Client: One charged residue stands out at this site: an arginine at the edge of a surface made largely of alanine, glycine and valine. The target is the ribosomal processing cysteine protease Prp from Paenibacillus, perhaps one domain of it, and the binder is a 73-residue minibinder. Here are the two starting sequences.

Target: MITVTFVRSAANRRIVSFAVSGHADYAKRGRDIVCAGVSAVTVGTVNAIEAVAGVALPASMRDGWVQSDIPTQADPSVDERVQLLLEGMAVMIDTIQQSYGKYVAIQEQLVE
Starting binder: SSVSFEELRREAEKLPDEAAVKLLSALFEVFAKAADTDEGREVAEKAKGMSPGEAKEYVLKELIAFLERQRNQ

Co-folded model of the target and the binder:
Amino acid sequence: MITVTFVRSAANRRIVSFAVSGHADYAKRGRDIVCAGVSAVTVGTVNAIEAVAGVALPASMRDGWVQSDIPTQADPSVDERVQLLLEGMAVMIDTIQQSYGKYVAIQEQLVE
Amino acid sequence: SSVSFEELRREAEKLPDEAAVKLLSALFEVFAKAADTDEGREVAEKAKGMSPGEAKEYVLKELIAFLERQRNQ
């Protein structure tokens, strides 16, 4: 089971952090195709946030999981770009989960 | 910039060709829109005229080149 968690502000629904953890046991031709899809979306989004929005996230990898806080950017237009890219990540992971629902859990947590 | 696009390439290359084209095209459209350009849509349209293997290589190459150009701005 891969678990993808989005933590959002209860006040405005802004994504304030994400975490991707676990492994899918869906092994086929090169093993973990579901893991590869989730990893490509996650790594791709972190890369795009740096390249397109100019923000280097405090992302970390530990023991097969990825986590990052999403600090609010002082420039609102930059913060909006970061959020757009993260919302795109959420949609793509939802798409993967619809095809491979036994192997991906998506969780949402609200914080004040 | 310490971010490398090699991990994106490695993970994408593990995907079956048709799934990779679909996922990478969707990623590119989102990333290009965040940069106020339609390049992702244009690449996706051109890829439709290719075999799945050719389309995967084309879309992946164009996505990485796009991110490199954005990083260097």
């Amino acid at each position: 089971m891969i678990t993808v968690t989005f933590v959002r502000s209860a006040a405005n629904r802004r994504i304030v952090s994400f975490a991707v953890s676990g492994h899918a046991d869906y092994a086929k031709r090169g093993r973990d195709i579901v893991c590869a899809g989730v990893s490509a979306v996650t790594v791709g989004t972190v890369n795009a946030i740096e390249a397109v929005a100019g923000v280097a996230l405090p992302a970390s990898m530990r023991d097969g999981w990825v986590q990052s806080d999403i600090p609010t950017q002082a420039d609102p237009s930059v913060d909006e770009r970061v959020q757009l890219l993260l919302e795109g990540m959420a949609v793509m992971i939802d798409t993967i989960q619809q095809s491979y629902g036994k192997y991906v859990a998506i969780q949402e947590q609200l914080v004040e | 910039s310490s971010v490398s696009f090699e991990e994106l390439r490695r993970e994408a290359e593990k995907l079956p060709d048709e799934a990779a084209v679909k996922l990478l095209s969707a990623l590119f459209e989102v990333f290009a829109k965040a940069a106020d350009t339609d390049e992702g849509r244009e690449v996706a349209e051109k890829a439709k005229g290719m075999s799945p293997g050719e389309a995967k290589e084309y879309v992946l190459k164009e996505l990485i080149a796009f991110l490199e150009r954005q990083r260097n701005q």

How does the starting binder meet that surface?

Consultant: The arginine is the target's R81. The binder's D36, in a loop, forms a salt bridge with it, and the backbone of the binder's A34 hydrogen-bonds to it. Elsewhere the contact is mostly greasy: helices 1, 2 and 4 of the binder lie against target helices rich in small residues, such as A40, G44, A48 and A51. Nothing discussed here has been made or assayed; the structures and the binding effects alike are computed predictions.

Client: The first trial is L67Y, on helix 4. What does L67 do, and how does the swap fare?

Consultant: L67 rests against the target's A48 and A51. With Y67 the design is expected to be a weaker binder, so the incumbent keeps L67. The model can't settle where the tyrosine goes. Probably a larger ring with a polar hydroxyl suits this small, greasy patch less well than leucine.

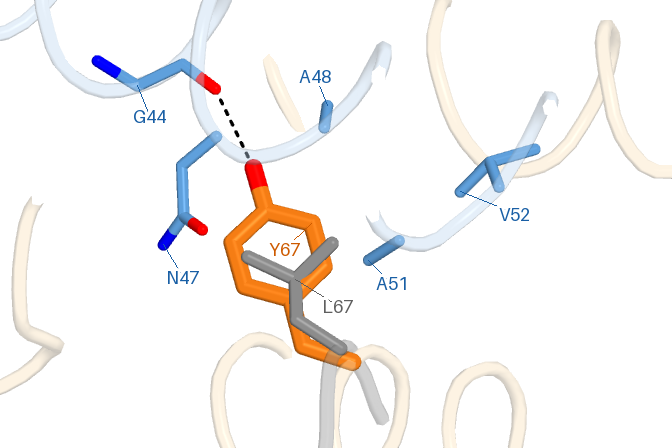
L67Y, with the old side chain in gray, the new one in orange and the target's G44, N47, A48, A51 and V52 in blue. Dashes in these pictures mark polar contacts in a single prediction; a bond that most other predictions lack is treated as absent in the text.

Client: Next is E7Y, on helix 1. E7 lies against the target's V43. Does an aromatic ring do better there?

Consultant: The prediction says no: Y7 is expected to make a weaker binder, and E7 stays. The tyrosine has no reliable modelled position. Its bulk may simply be hard to accommodate beside V43.

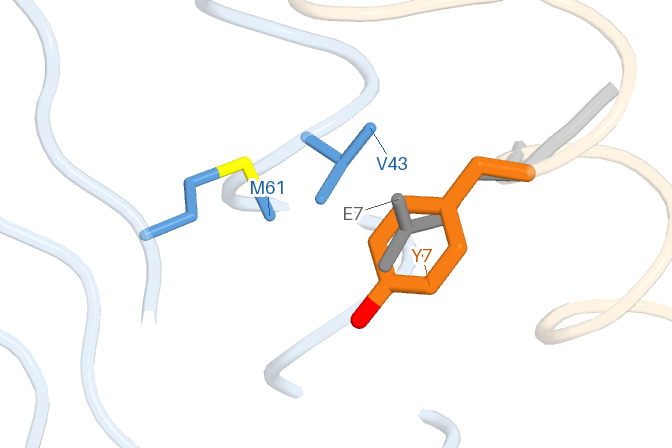
E7Y beside the target's V43 and M61.

Client: Then L63I, on helix 4. L63 has no steady contact with the target, so does the swap matter at all?

Consultant: It is expected to be a far stronger binder, and I63 is carried forward in the incumbent. Yet I63 doesn't steadily touch the target either. The visible change is on helix 2, where the binder's V30 now meets the target's L85 and G88. The swap may act indirectly, through the binder's own packing, but the contacts don't establish that.

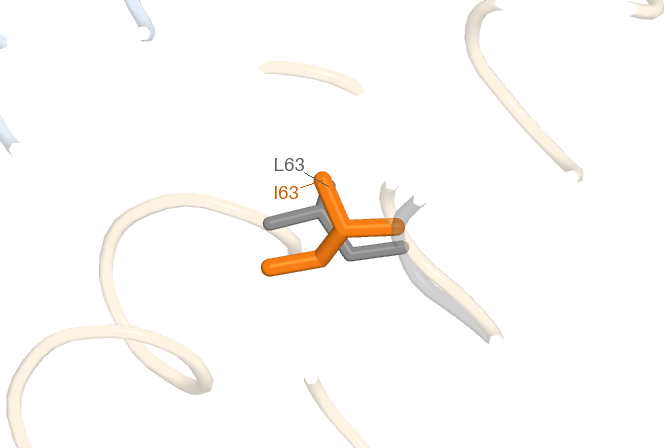
L63I, with no target residue close enough to be drawn.

Client: What about F5Y, at helix 1? F5 sits against the target's N47.

Consultant: This one is predicted to bind about as well as the incumbent, which keeps F5. Y5 still rests on N47, and the binder's R71 picks up a hydrogen bond to that same asparagine. Both side chains are aromatic and similar in size, which probably explains why so little changes.

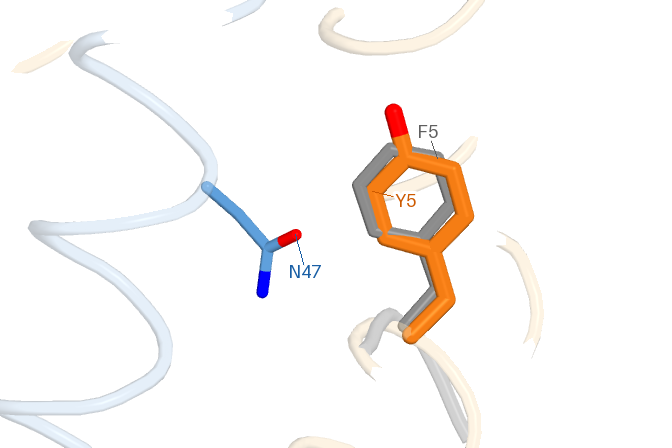
F5Y against the target's N47.

Client: A26N puts a polar side chain on helix 2, where A26 touches the target's M92. What follows?

Consultant: A stronger binder is expected, so N26 joins I63 in the incumbent. N26 touches M92 just as A26 did, and no other contact changes. The contacts therefore leave the gain unexplained.

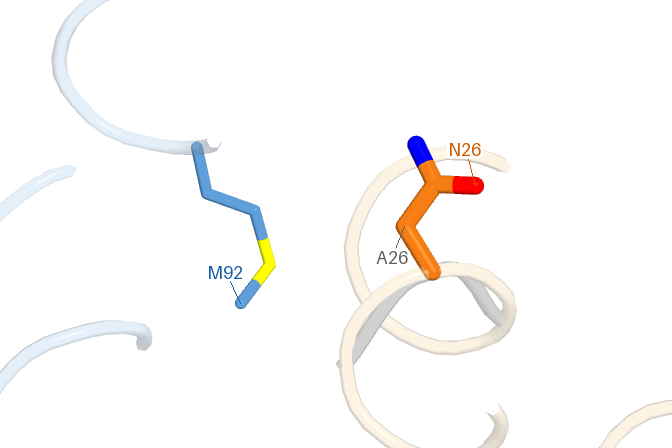
A26N near the target's M92.

Client: Now F31W, in the middle of helix 2. F31 reaches the target's G44, T45, A48 and L85. Is a bigger ring system an improvement?

Consultant: It is expected to be a far weaker binder, and F31 stays. W31 keeps G44, A48 and L85 but loses T45, while the binder's F66 gains a contact with V52. Tryptophan is probably too large for a space that phenylalanine already fills well.

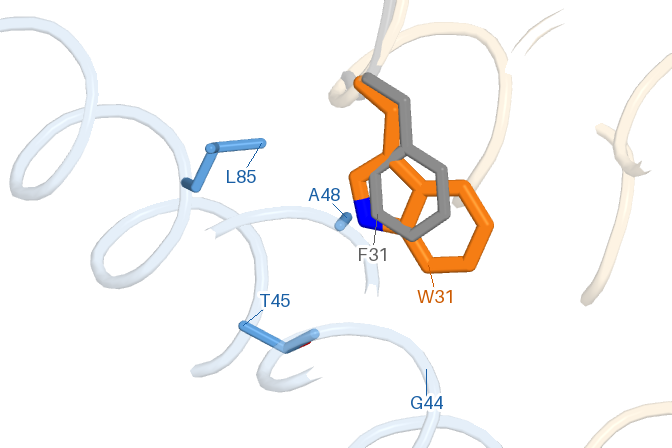
F31W among the target's G44, T45, A48 and L85.

Client: L15F changes the loop after helix 1. In the incumbent, L15 nestles against the target's I33 and A36. How does phenylalanine compare?

Consultant: Poorly, by the prediction: the design is expected to be a far weaker binder, and L15 is retained. F15 isn't placed with any confidence. The likely problem is size, since a rigid ring needs more room than leucine does.

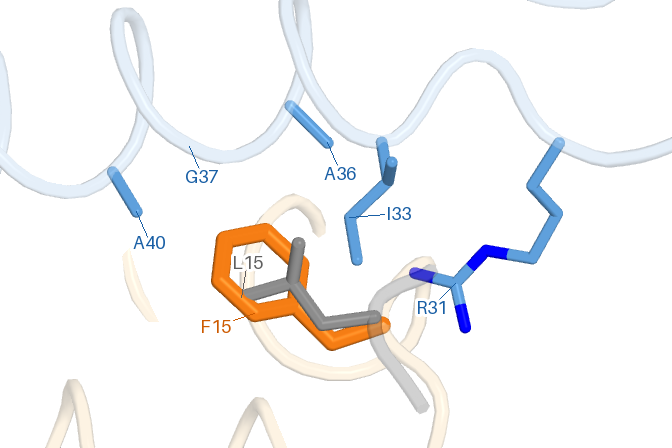
L15F near the target's R31, I33, A36, G37 and A40.

Client: And a smaller side chain on helix 1, with L8V? L8 covers the target's A40.

Consultant: That trial also points to a far weaker binder, so the incumbent still has L8. V8 has no dependable modelled contact. Valine is shorter than leucine, so it may not reach far enough to cover A40.

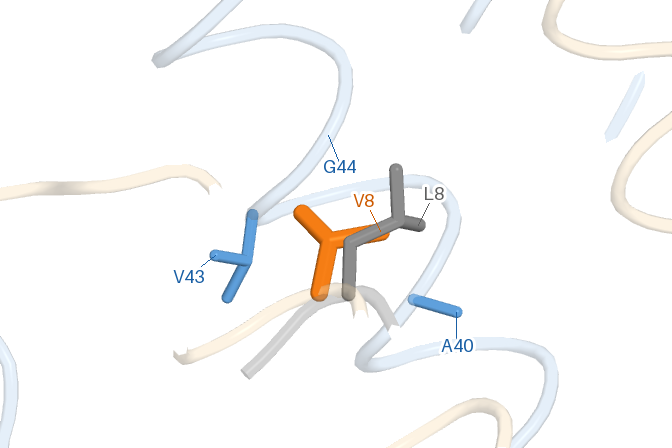
L8V near the target's A40, V43 and G44.

Client: Q70R adds a positive charge on helix 4. Q70 lies over the target's A51 and V52. Does the charge help?

Consultant: The swap is expected to give a weaker binder, and Q70 remains. R70 still touches A51 but gives up V52. A charged side chain probably gains little from two greasy neighbors.

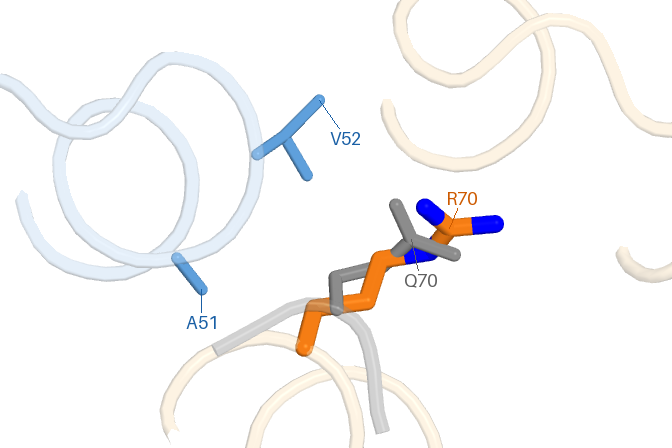
Q70R over the target's A51 and V52.

Client: A35L is on helix 2. A35 only grazes the target's V52, so is there room for something larger?

Consultant: Apparently not: L35 is expected to be a far weaker binder, and A35 is kept. The leucine's position is uncertain in the model. Its extra bulk may disturb a spot where the helix runs close to its surroundings.

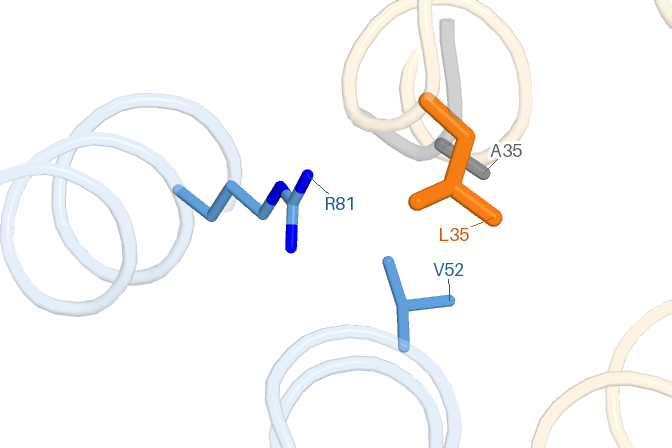
A35L near the target's V52 and R81.

Client: Back to position 31 with F31M. F31 still touches the target's G44, T45, A48 and L85. Can a flexible side chain replace the ring?

Consultant: Not fully, it seems. A weaker binder is expected, though the drop is smaller than with W31, and F31 stays. M31 holds on to G44 and A48 but loses T45 and L85. Around it, the binder's L27 trades V41 for G44, and F66 gains V52. Methionine, lacking a ring, probably fills this space less completely than phenylalanine.

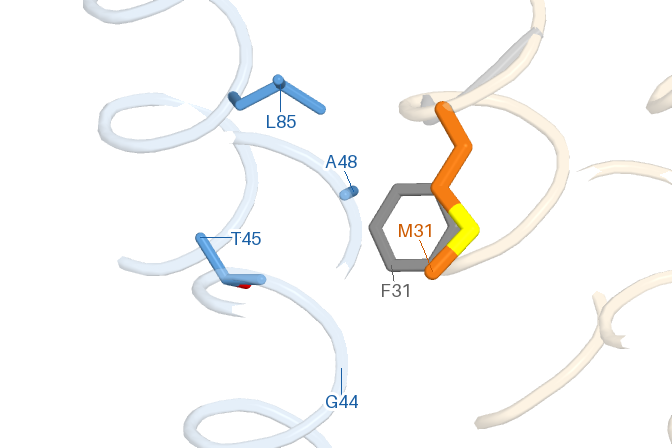
F31M among the target's G44, T45, A48 and L85.

Client: R71K keeps the positive charge on helix 4. R71 rests on the target's A51. Does the type of positive residue matter?

Consultant: Little, as far as the prediction goes: K71 is expected to bind about equally well, and the incumbent keeps R71. K71 still touches A51 and adds a salt bridge with the target's E50. The shared positive charge plausibly makes the two interchangeable.

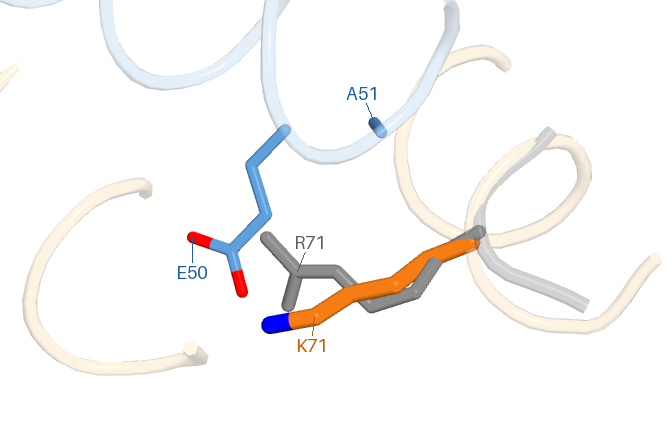
R71K near the target's E50 and A51.

Client: E11T removes a negative charge from helix 1. E11 touches the target's S39 and A40. What happens without it?

Consultant: The design is expected to be a far weaker binder, so E11 stays. T11 touches the same two residues, and the binder's R71 even gains a salt bridge with E50. The contacts don't account for the loss; the missing charge is one possible cause, but only that.

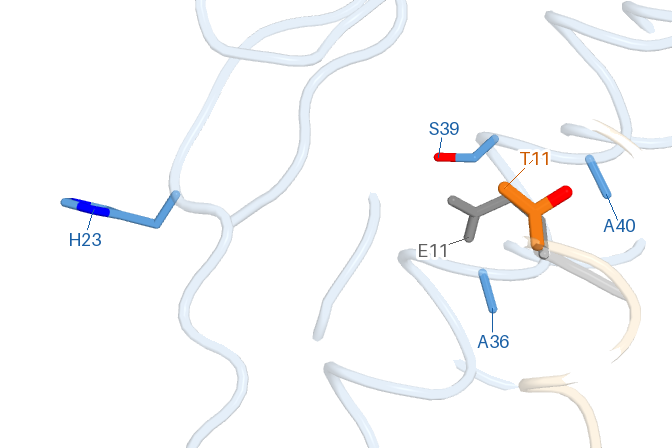
E11T near the target's H23, A36, S39 and A40.

Client: Position 35 again, with A35S. A35 has only that slight contact with the target's V52, and serine is nearly as small. Is it tolerated?

Consultant: It is predicted to be a far weaker binder, and A35 holds its place. S35 keeps the slight contact with V52, but the neighboring D36 loses its salt bridge with the target's R81. Since serine is small, bulk alone can't explain this position; its added polarity may be unwelcome too.

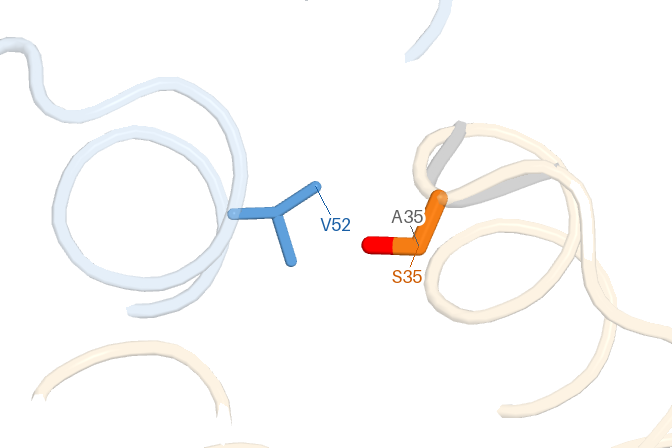
A35S near the target's V52.

Client: If a ring doesn't suit position 15, what about a polar side chain, L15N? L15 still sits against the target's I33 and A36.

Consultant: This too is expected to be a far weaker binder, leaving L15 in the incumbent. N15 has no trustworthy modelled position. Asparagine is polar, so it is probably a poor partner for I33 and A36.

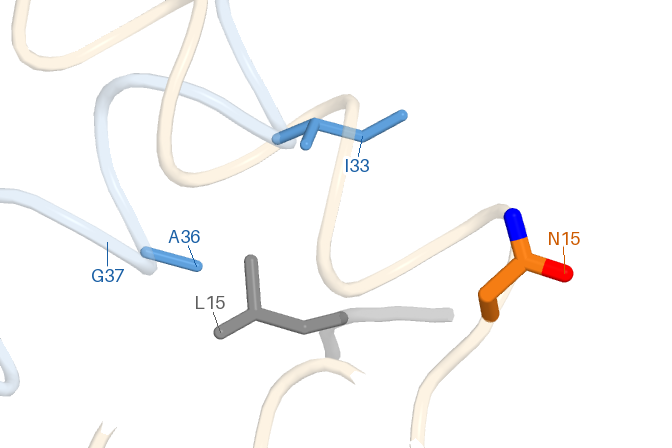
L15N, laid onto the earlier design's pose, near the target's I33, A36 and G37.

Client: A34D places an acid on helix 2, close to the target's R81. A34 touches L85, and its backbone hydrogen-bonds to R81. Does a second acid strengthen the pairing?

Consultant: No such benefit is predicted. The design is expected to be a far weaker binder, and A34 stays. The model doesn't place D34 reliably. A charged side chain probably sits badly against greasy L85, whatever the appeal of a nearby arginine.

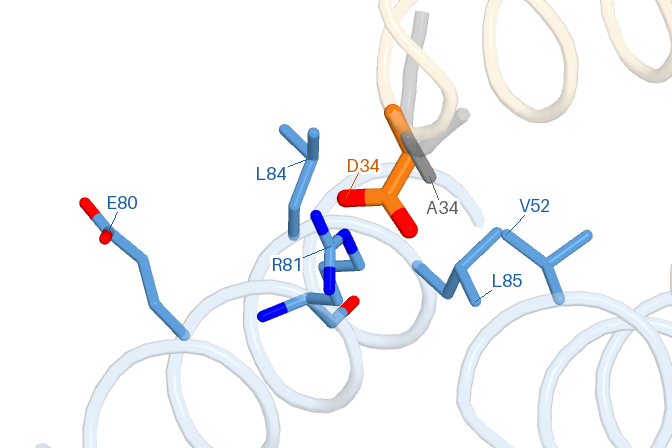
A34D, laid onto the earlier design's pose, near the target's V52, E80, R81, L84 and L85.

Client: L27M is also on helix 2. L27 touches the target's V41 and M92. Is methionine a fair replacement?

Consultant: More than fair: the swap is expected to be a stronger binder, and M27 joins I63 and N26 in the incumbent. M27 keeps V41 and M92 and adds A40. Its longer, flexible side chain may let it cover more of this greasy surface.

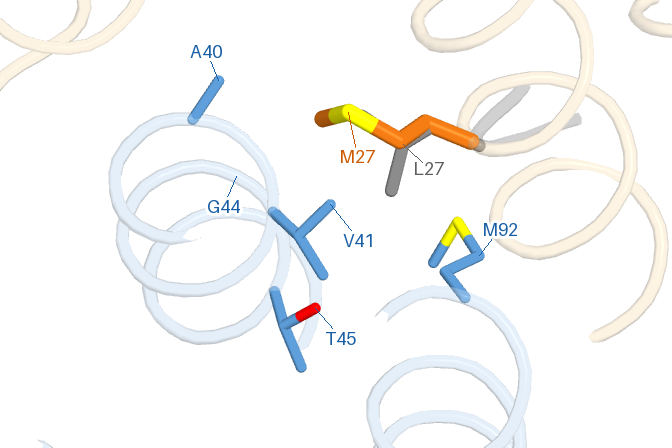
L27M near the target's A40, V41, G44, T45 and M92.

Client: Finally for helix 1, E7A. E7 now makes only light contact with the target's V43 and M61. Is its charge needed?

Consultant: Seemingly not. A7 is predicted to bind about as well as E7, and the incumbent is unchanged. A7 keeps a light touch on V43 and loses the one on M61. With so little contact to begin with, there is probably little to lose.

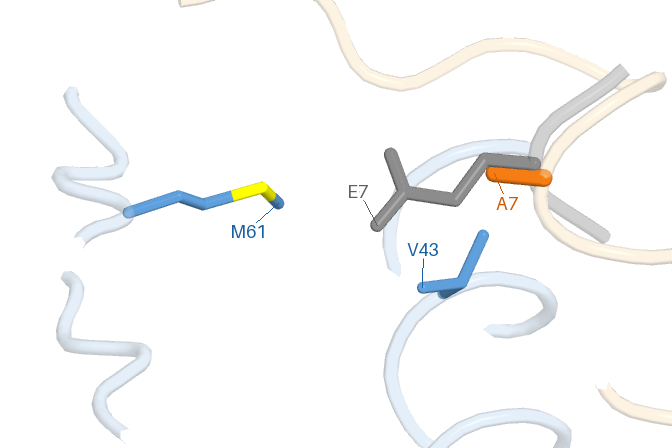
E7A near the target's V43 and M61.

Client: Which design comes out best, then?

Consultant: The incumbent carrying L63I/A26N/L27M, which is expected to be a far stronger binder than the starting design.

Final binder: SSVSFEELRREAEKLPDEAAVKLLSNMFEVFAKAADTDEGREVAEKAKGMSPGEAKEYVLKEIIAFLERQRNQ

Its modelled interface keeps D36 paired with the target's R81 and shows R71 in a salt bridge with E50. At the other end, the binder's V3 reaches V43, V46, N47 and M61.

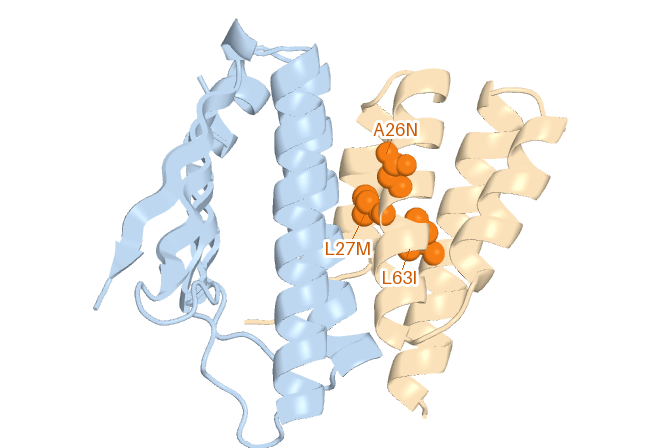
The whole final complex, target in pale blue and binder in pale orange, with the side chains that differ from the start as orange spheres.

Client: What does this target want from a binder?

Consultant: The predictions favor a greasy face fitted closely to small target residues. L8 and L15 should stay leucine: valine at 8, and either a ring or a polar group at 15, are predicted to cost a great deal. Position 31 wants phenylalanine, as both tryptophan and methionine fall short. Position 27 favors methionine over leucine, and L67 is preferred to tyrosine.

Near R81, keep A34 and A35. An acid at 34, or either leucine or serine at 35, is predicted to be very costly. D36 pairs with R81 in the model, but no trial changes D36 itself, so its importance remains an inference.

Keep E11, although the contacts don't say why it matters, and prefer Q70 to arginine. Position 71 accepts arginine or lysine, and position 5 phenylalanine or tyrosine. Position 7 tolerates alanine but not tyrosine. I63 and N26 are worth keeping on the strength of their predicted gains, with their mechanisms left open. Above all, avoid extra bulk where the fit is already close, and avoid polar or charged groups facing the greasy patches.